Student: The target is L-dopachrome isomerase from Eubacteriales: MPFIHVRTSGKISAEQKQELKADFGKQIGLLPGKTEQWLMIQFEEGCGLYFQGNEDPCALLDISVYGGAGSEAYENLTRALSGDIEKVLGIPGNRIYVKYAETEYWGWNKENF

The starting nanobody, numbered sequentially along its chain, is: QVQLVESGGGLVQAGGSLRLSCAASGSSFRIKSMGWYRQAPGKQRELVAVIIGKHFTDYADSVEGRSTISSDNAKNTVYLQLSSLKPEDTAVYYCNANVLDLTRGRRFPYYWGQGTQVTVSS

Predicted starting complex, target first:
């Protein structure tokens, strides 16, 4: 019941997707109570994204969280995931947004948590 | 505000068992998850087990098969049963809870207990 939605203006190869998936799976535990067992990841590539008035490579990580994790945990995850995107996709860190949305309701297997 | 109080730690011989308890107290909150972390000297804090919502559980690989997390939702209390204890299980065990704060419009703070020492002798 964490969801990481990666939106980027560039393409993401199958190999890059596998590498990011593995990295994100290891790092989601930086949020207390979250594990790869409940992690869903979506890669959305080729987006028409503008940042600072231009289309230079950029990315948005739109992260949904059941309950919450606190500001220190979110800062640690932001650092880790931004580093992964920079390493794997070559997008500069200053063109990466990470946004969190907390929610009180999340369903799985026909029932809510 | 919510307070977490751990109990049940102590000294136990290898191969033994311990049951840790954590009670959440306060007003105007609902529990979203509760769980246990541990930190050995010189190591990072690691997840041991968590209950999410009513009954969904998850365990760290290092304790899978040797631990059971359970809850008494009426008492806002979570229990961690540890068995087949090894010296490497020696650590301070911390309770954690993520709650919905009913006084602050859809905020989800989390809280840590002060910890309880578990020492496993050989």
């Amino acid at each position: 019941m964490p969801f990481i939605h990666v939106r980027t203006s560039g393409k993401i190869s199958a190999e890059q997707k596998q590498e990011l998936k593995a990295d994100f799976g290891k790092q989601i535990g930086l949020l207390p109570g979250k594990t790869e067992q409940w992690l869903m990841i979506q890669f959305e590539e080729g987006c028409g994204l503008y940042f600072q008035g231009n289309e230079d490579p950029c990315a948005l990580l739109d992260i949904s969280v059941y309950g919450g994790a606190g500001s220190e945990a979110y800062e640690n995850l932001t650092r880790a995931l931004s580093g992964d995107i920079e390493k794997v996709l070559g997008i500069p860190g200053n063109r990466i947004y990470v946004k969190y949305a907390e929610t009180e309701y999340w369903g799985w297997n026909k029932e809510n948590f | 505000q919510v307070q977490l109080v751990e109990s049940g730690g102590g000294l136990v011989q290898a191969g033994g068992s311990l049951r840790l308890s954590c009670a959440a107290s306060g007003s105007s909150f609902r529990i979203k998850s509760m769980g246990w972390y541990r930190q050995a000297p010189g190591k990072q804090r690691e997840l041991v087990a968590v209950i999410i919502g009513k009954h969904f559980t998850d365990y760290a690989d290092s304790v899978e098969g040797r631990s059971t997390i359970s809850s008494d939702n009426a008492k806002n209390t979570v229990y961690l049963q540890l068995s087949s204890l090894k010296p490497e299980d020696t650590a301070v065990y911390y309770c954690n809870a993520n709650v919905l704060d009913l006084t602050r419009g859809r905020r989800f703070p989390y809280y840590w207990g002060q910890g309880t020492q578990v020492t496993v002798s050989s």

All structures and outcomes here are computed predictions, not measurements.

In the binder's CDR3, Y110 rests against target P32, A69 and G70. What is the impact of Y110W on binding strength?

Tutor: Predicted binding strength is about the same, so the starting design remains the baseline. W110 contacts target P32, G33 and A69 and hydrogen-bonds to the G68 backbone. Binder F108 also reaches G68, but binder Y37 loses its packing against P32. The gains and losses may cancel.

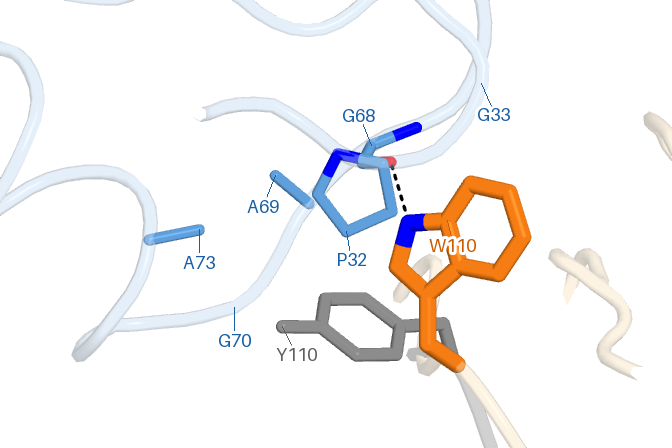
Y110W, with the old side chain in gray, the new one in orange, and target residues including P32, G33, G68 and A69 in blue. Each close-up shows one of several predicted models, with close polar atoms joined by dashes; the discussion ignores those that don't recur across predictions.

Student: In CDR2, I52 contacts target M1, Y66 and F113, G53 grazes Y66 and F113, and D58 hydrogen-bonds to T35 and lies against Q37. Does binding go down after I52R+G53D+D58S?

Tutor: Yes, predicted binding drops sharply, and the binder cannot be placed reliably. New charges beside a largely nonpolar target patch could be costly, as could shortening D58, but these effects cannot be separated.

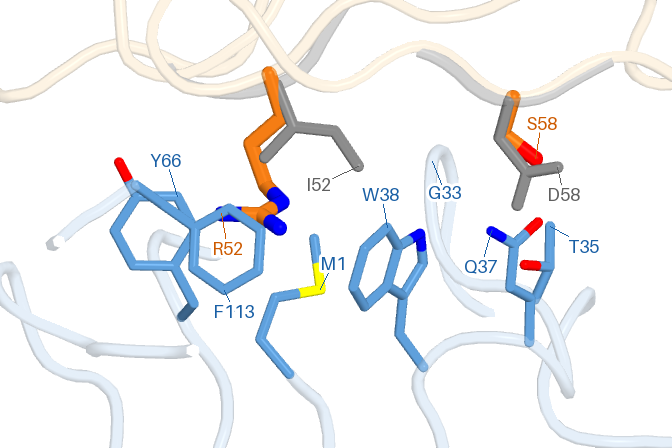
I52R and D58S laid onto the earlier pose, near target M1, T35, Q37, Y66 and F113.

Student: Binder V50, also in CDR2, only brushes target G33, much as binder G53 brushes Y66 and F113. How does V50Y+G53A affect the favourability of binding?

Tutor: It is predicted to go down. Y50 now contacts target G33, A53 meets F113, and binder F56 reaches W38, while binder Y37 stops packing against P32. The extra bulk may shift the fit despite adding contacts, though neither substitution can be blamed alone.

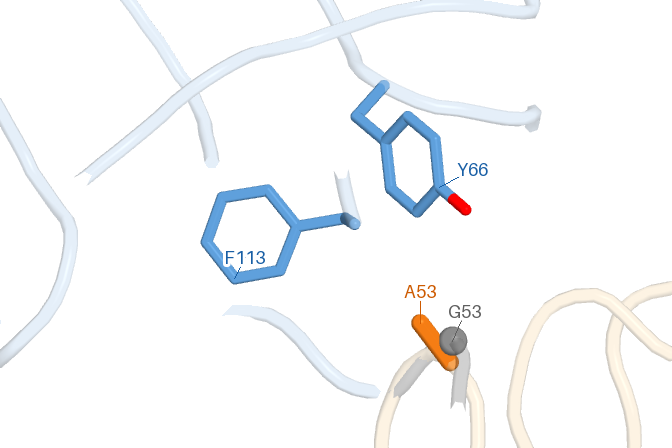
G53A beside target Y66 and F113.

Student: V50N+I52N replaces the valine near target G33 and the isoleucine against target M1, Y66 and F113. Suppose I claim this variant binds better than the baseline. Do you agree?

Tutor: I agree, it is predicted to bind better, and it becomes the baseline. N50 still only skims G33, and N52 keeps M1 and F113 but leaves Y66. Binder F56 gains target W38, while binder D58 and the T57 backbone hydrogen-bond to target Q37. The two asparagines together may let CDR2 settle more closely.

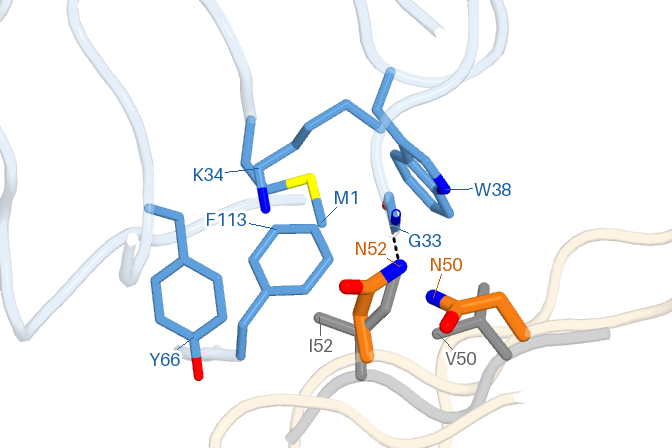
V50N+I52N with target M1, G33, W38, Y66 and F113.

Student: F108 in CDR3 lies across target G67, G68, E102, T103 and E104. Is F108Q an upgrade?

Tutor: No, it is a large predicted downgrade, with no dependable binding arrangement. A flat, nonpolar ring probably covers this glycine-containing surface in a way that flexible, polar glutamine cannot.

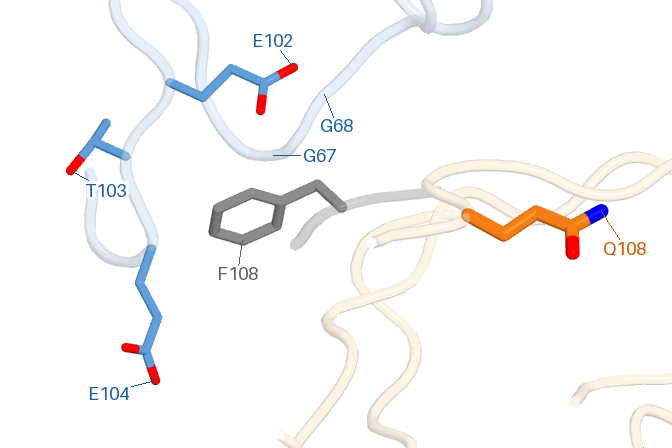
F108Q laid onto the earlier pose, with target G67, G68 and E102 to E104.

Student: Binder G53 makes only glancing contact with target Y66 and F113. What does G53L do to binding strength?

Tutor: Modelled binding strength falls steeply, and the binder's position becomes uncertain. Leucine might seem a natural partner for aromatic rings, but there may be no room for it, or the loop may need a backbone shape that favours glycine.

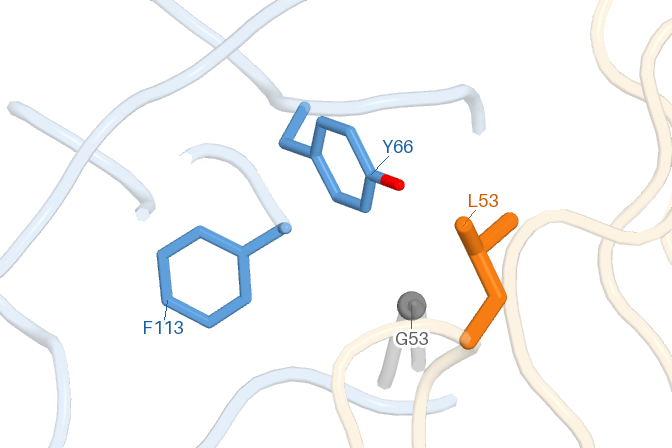
G53L laid onto the earlier pose, beside target Y66 and F113.

Student: G53S puts a smaller side chain by those same target rings, Y66 and F113. Does binding go down?

Tutor: Yes, it is predicted to go far down, again without a trustworthy pose. Since a small polar residue and a larger nonpolar one both fare badly, the likely problem is giving up glycine at all.

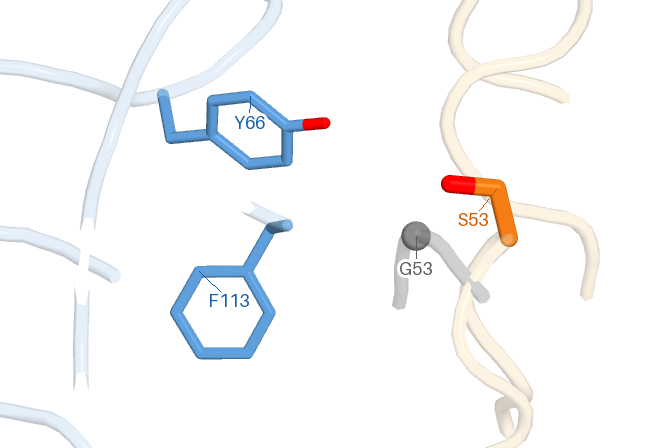
G53S next to target Y66 and F113.

Student: F56 in CDR2 sits among target W38, W108, E111 and F113. How does the favourability of binding change with F56L?

Tutor: The computed favourability drops a long way. L56 keeps the aromatic neighbours but loses E111. Binder H55 and T57 lose their hydrogen bonds to target E111 and Q37, and binder N52 leaves F113, although N50 gains packing against G33. This aromatic cluster seems to need the breadth of a ring, beyond simple hydrophobicity.

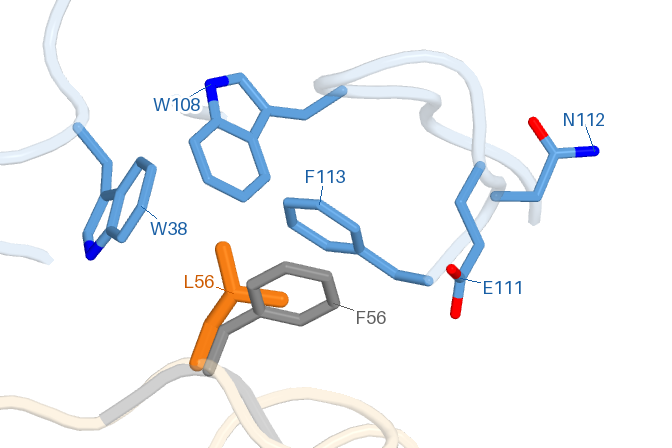
F56L among target W38, W108, E111 and F113.

Student: Binder N52 contacts target M1 and F113, K54 grazes N112 and F113, and Y110 covers P32, A69 and G70. Would you agree that N52G+K54Q+Y110K beats the baseline?

Tutor: I disagree; it is predicted to bind far worse, and no reliable complex emerges. Removing the side chain at 52 might leave a gap and loosen CDR2, but either of the other substitutions could contribute.

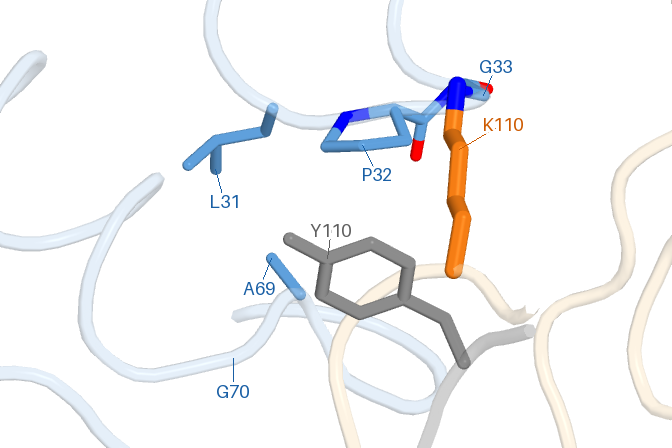
Y110K laid onto the earlier pose, near target P32, A69 and G70.

Student: Take binder N52 alone, against target M1 and F113. Is N52P an upgrade?

Tutor: No, the prediction is a downgrade. P52 retains only M1. Binder T57 loses its backbone hydrogen bond to target Q37, and binder D58 loses its hold on T35. Proline restricts the backbone, which may pull the later part of CDR2 out of position.

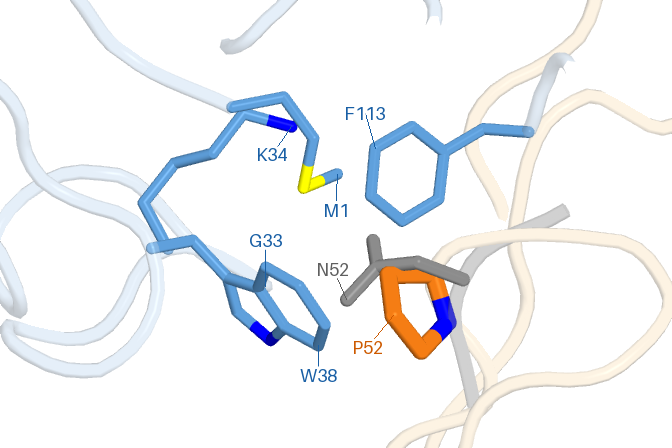
N52P with target M1, G33, W38 and F113.

Student: R106 in CDR3 forms a salt bridge with target E104. What is the impact of R106K?

Tutor: Expected binding strength is essentially unchanged, and the baseline keeps arginine. Lysine makes the same salt bridge, suggesting that either positive side chain can serve.

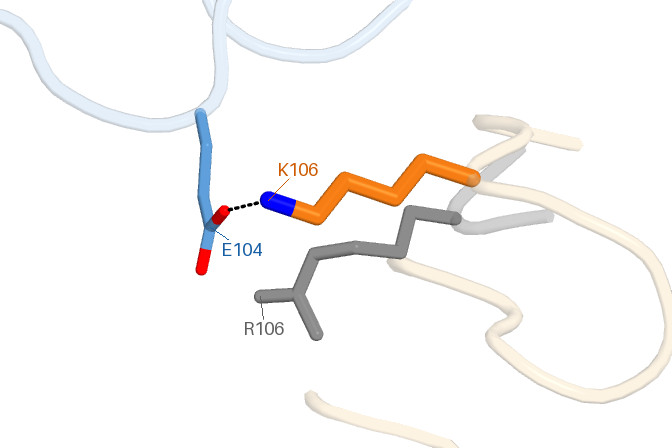
R106K beside target E104.

Student: Y110S removes the binder ring that lies on target P32, A69 and G70. Does binding go down?

Tutor: No, predicted binding goes up instead, and this variant becomes the baseline. S110 touches only A69, but binder N96 now meets target P32, binder N98 hydrogen-bonds to the P32 backbone, and binder K32 reaches G67. A small residue may let its neighbours approach the target more closely than tyrosine or tryptophan does.

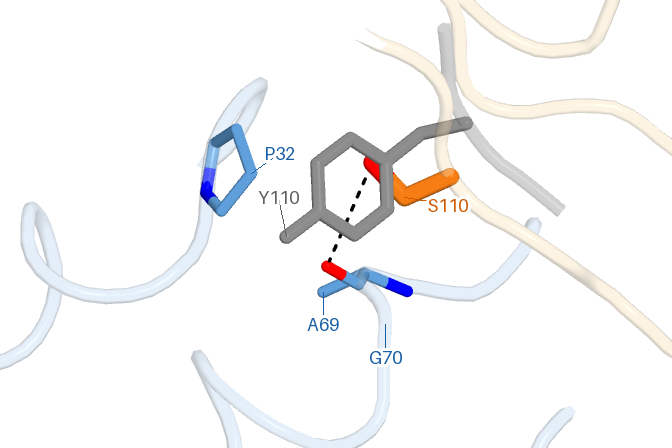
Y110S with target P32, A69 and G70.

Student: On this baseline, binder G53 still just skims target Y66 and F113. How does G53A by itself affect the favourability of binding?

Tutor: It falls greatly in the prediction, leaving no well-defined pose. Even a methyl group appears to disturb the spacing or the loop shape. Alanine does give a pose alongside V50Y in the starting design, so context may matter, but that variant also loses ground.

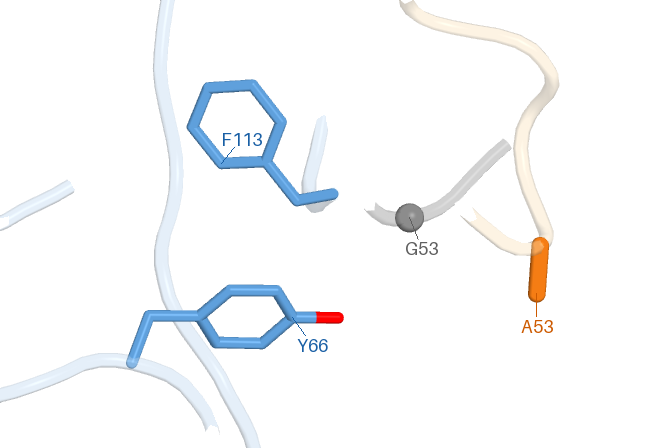
G53A near target Y66 and F113.

Student: Binder F56 contacts target W38, W108, E111 and F113, while binder F108 spans G67, G68 and E102 to E104. My claim is that F56M+F108H binds better than the baseline. Agree or disagree?

Tutor: Disagree; modelled binding is much worse, and the binder finds no convincing placement. Methionine gives up a ring, and histidine is smaller and more polar than phenylalanine. Either could be responsible, given the earlier single substitutions at both positions.

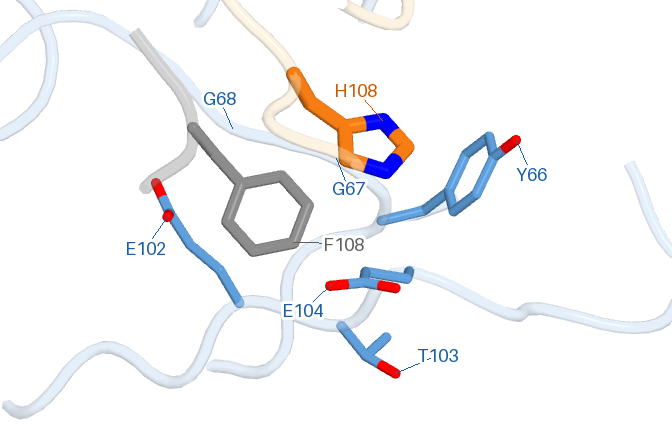
F108H with target Y66 to G68 and E102 to E104.

Student: K32 in CDR1 lies against target Y66 and G67 and hydrogen-bonds to the E104 backbone. Binder N52 now touches M1 and hydrogen-bonds to the G33 backbone. Is K32H+N52P an upgrade?

Tutor: No, it is predicted to be a severe downgrade. H32 contacts target Y66, G67 and E104, with its hydrogen bond moving to Y66, and binder K54 gains F113. P52 keeps M1 but loses the G33 bond, and the hydrogen bonds from binder T57 and D58 to the target's T35 and Q37 region disappear. That resembles N52P alone, so proline plausibly contributes, while histidine's share is unknown.

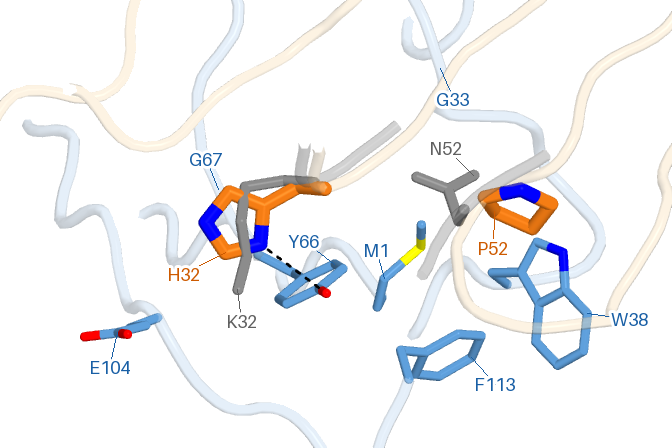
K32H+N52P with target M1, G33, Y66, G67 and E104.

Student: Binder K32 has those same contacts with target Y66, G67 and E104, and H55 in CDR2 hydrogen-bonds to target E111. What does K32M+H55K do to binding strength?

Tutor: Predicted binding strength increases, giving a new baseline. M32 packs against Y66, G67 and E104 without the backbone hydrogen bond. K55 has no persistent target contact, and binder T57 and D58 lose their hydrogen bonds to Q37. Methionine may suit the surface by Y66 because it avoids burying a charge, and lysine may feel some attraction to E111, but neither effect is isolated.

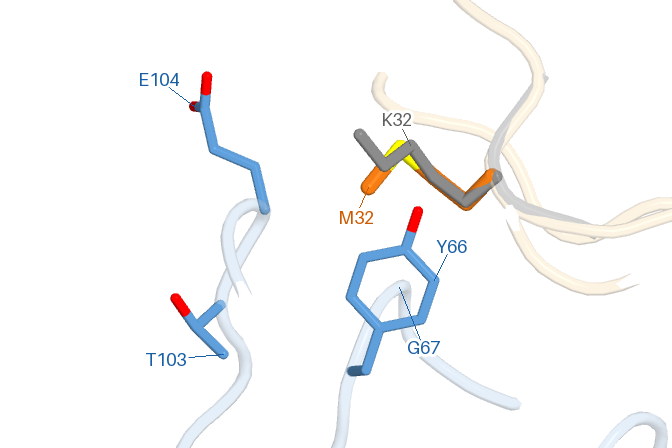
K32M beside target Y66, G67, T103 and E104.

Student: The binder's T103, G105 and P109, all in CDR3, have no lasting contact with the target. How does T103S+G105S+P109Y affect the favourability of binding?

Tutor: The computed favourability goes up, and all three substitutions join the baseline. None of the new residues touches the target consistently either, so direct contacts do not explain the gain. A change in the loop's shape or flexibility is one possibility.

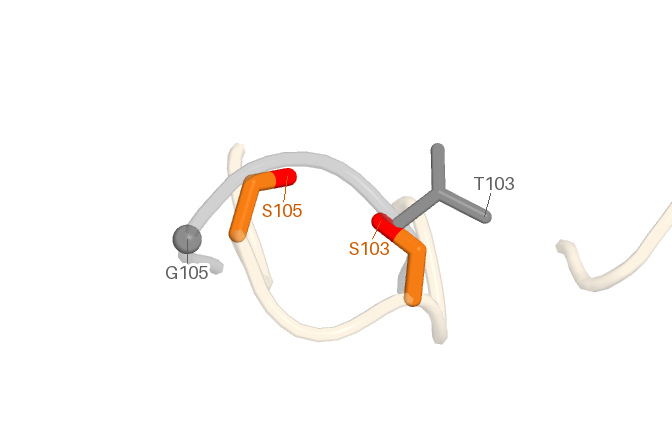
Binder substitutions T103S and G105S, with no target residue close enough to draw.

Student: Binder G53 grazes target Y66 and F113, and N96 in CDR3 rests on target P32. Is G53S+N96L an upgrade?

Tutor: No, it is a major predicted downgrade, with the binder's placement unresolved. G53S is very damaging by itself on an earlier baseline and could account for this, so little can be concluded about leucine at 96.

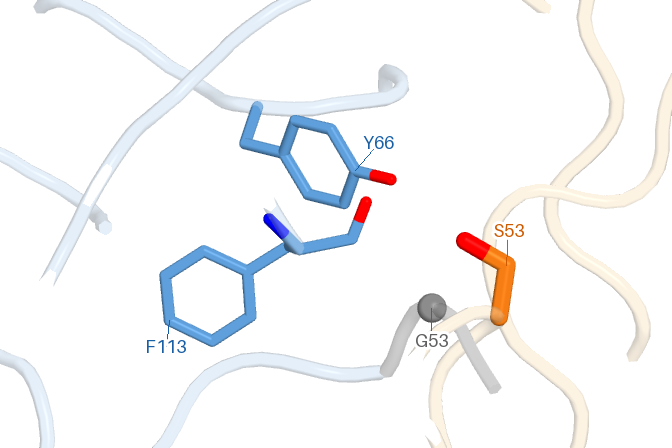
G53S laid onto the earlier pose, next to target Y66 and F113.

Student: Which design comes out best overall?

Tutor: The one carrying K32M+V50N+I52N+H55K+T103S+G105S+P109Y+Y110S. It is predicted to bind far better than the starting design, with a confidently modelled interface. Its sequence is: QVQLVESGGGLVQAGGSLRLSCAASGSSFRIMSMGWYRQAPGKQRELVANINGKKFTDYADSVEGRSTISSDNAKNTVYLQLSSLKPEDTAVYYCNANVLDLSRSRRFYSYWGQGTQVTVSS

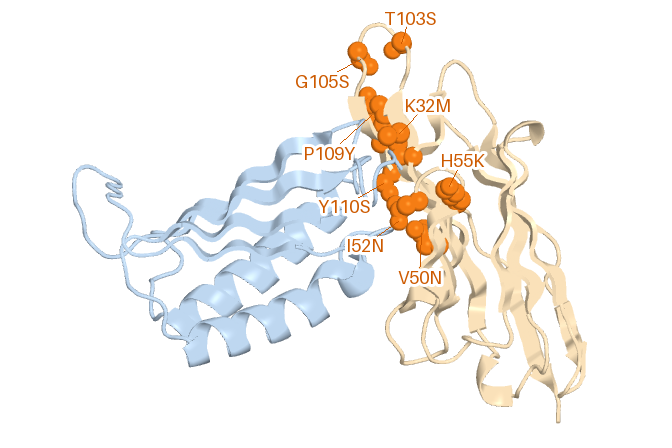
The whole final complex, with the target in pale blue, the binder in pale orange, and side chains that differ from the start as orange spheres.

Student: What does this target want from a binder?

Tutor: The predictions favour two phenylalanine anchors: binder F56 in the target's cluster of W38, W108 and F113, and binder F108 across target G67, G68 and E102 to E104. They also favour glycine at binder 53, despite its faint contact, since every variant replacing it fares worse.

Polar contacts surround these anchors in the final model. Binder N52, introduced with N50, touches target M1 and F113 and hydrogen-bonds to the G33 backbone. The binder's T57 backbone bonds to Q37 again, and D58 bonds to T35, Q37 and W38. Positive side chains face the target's glutamates: arginine or lysine at 106 pairs with E104, and K55 pairs with E111, though that bridge is absent when K55 first appears. Methionine at 32, favoured together with K55, lies against Y66, G67 and E104.

Near target P32, the predictions prefer a small serine at binder 110, with binder Y37, N96 and W112 packing against the proline and N98 bonding to its backbone. CDR3 positions without direct contact are also worth varying. The things to avoid are a side chain at 53, proline at 52, and smaller or more polar replacements for either phenylalanine.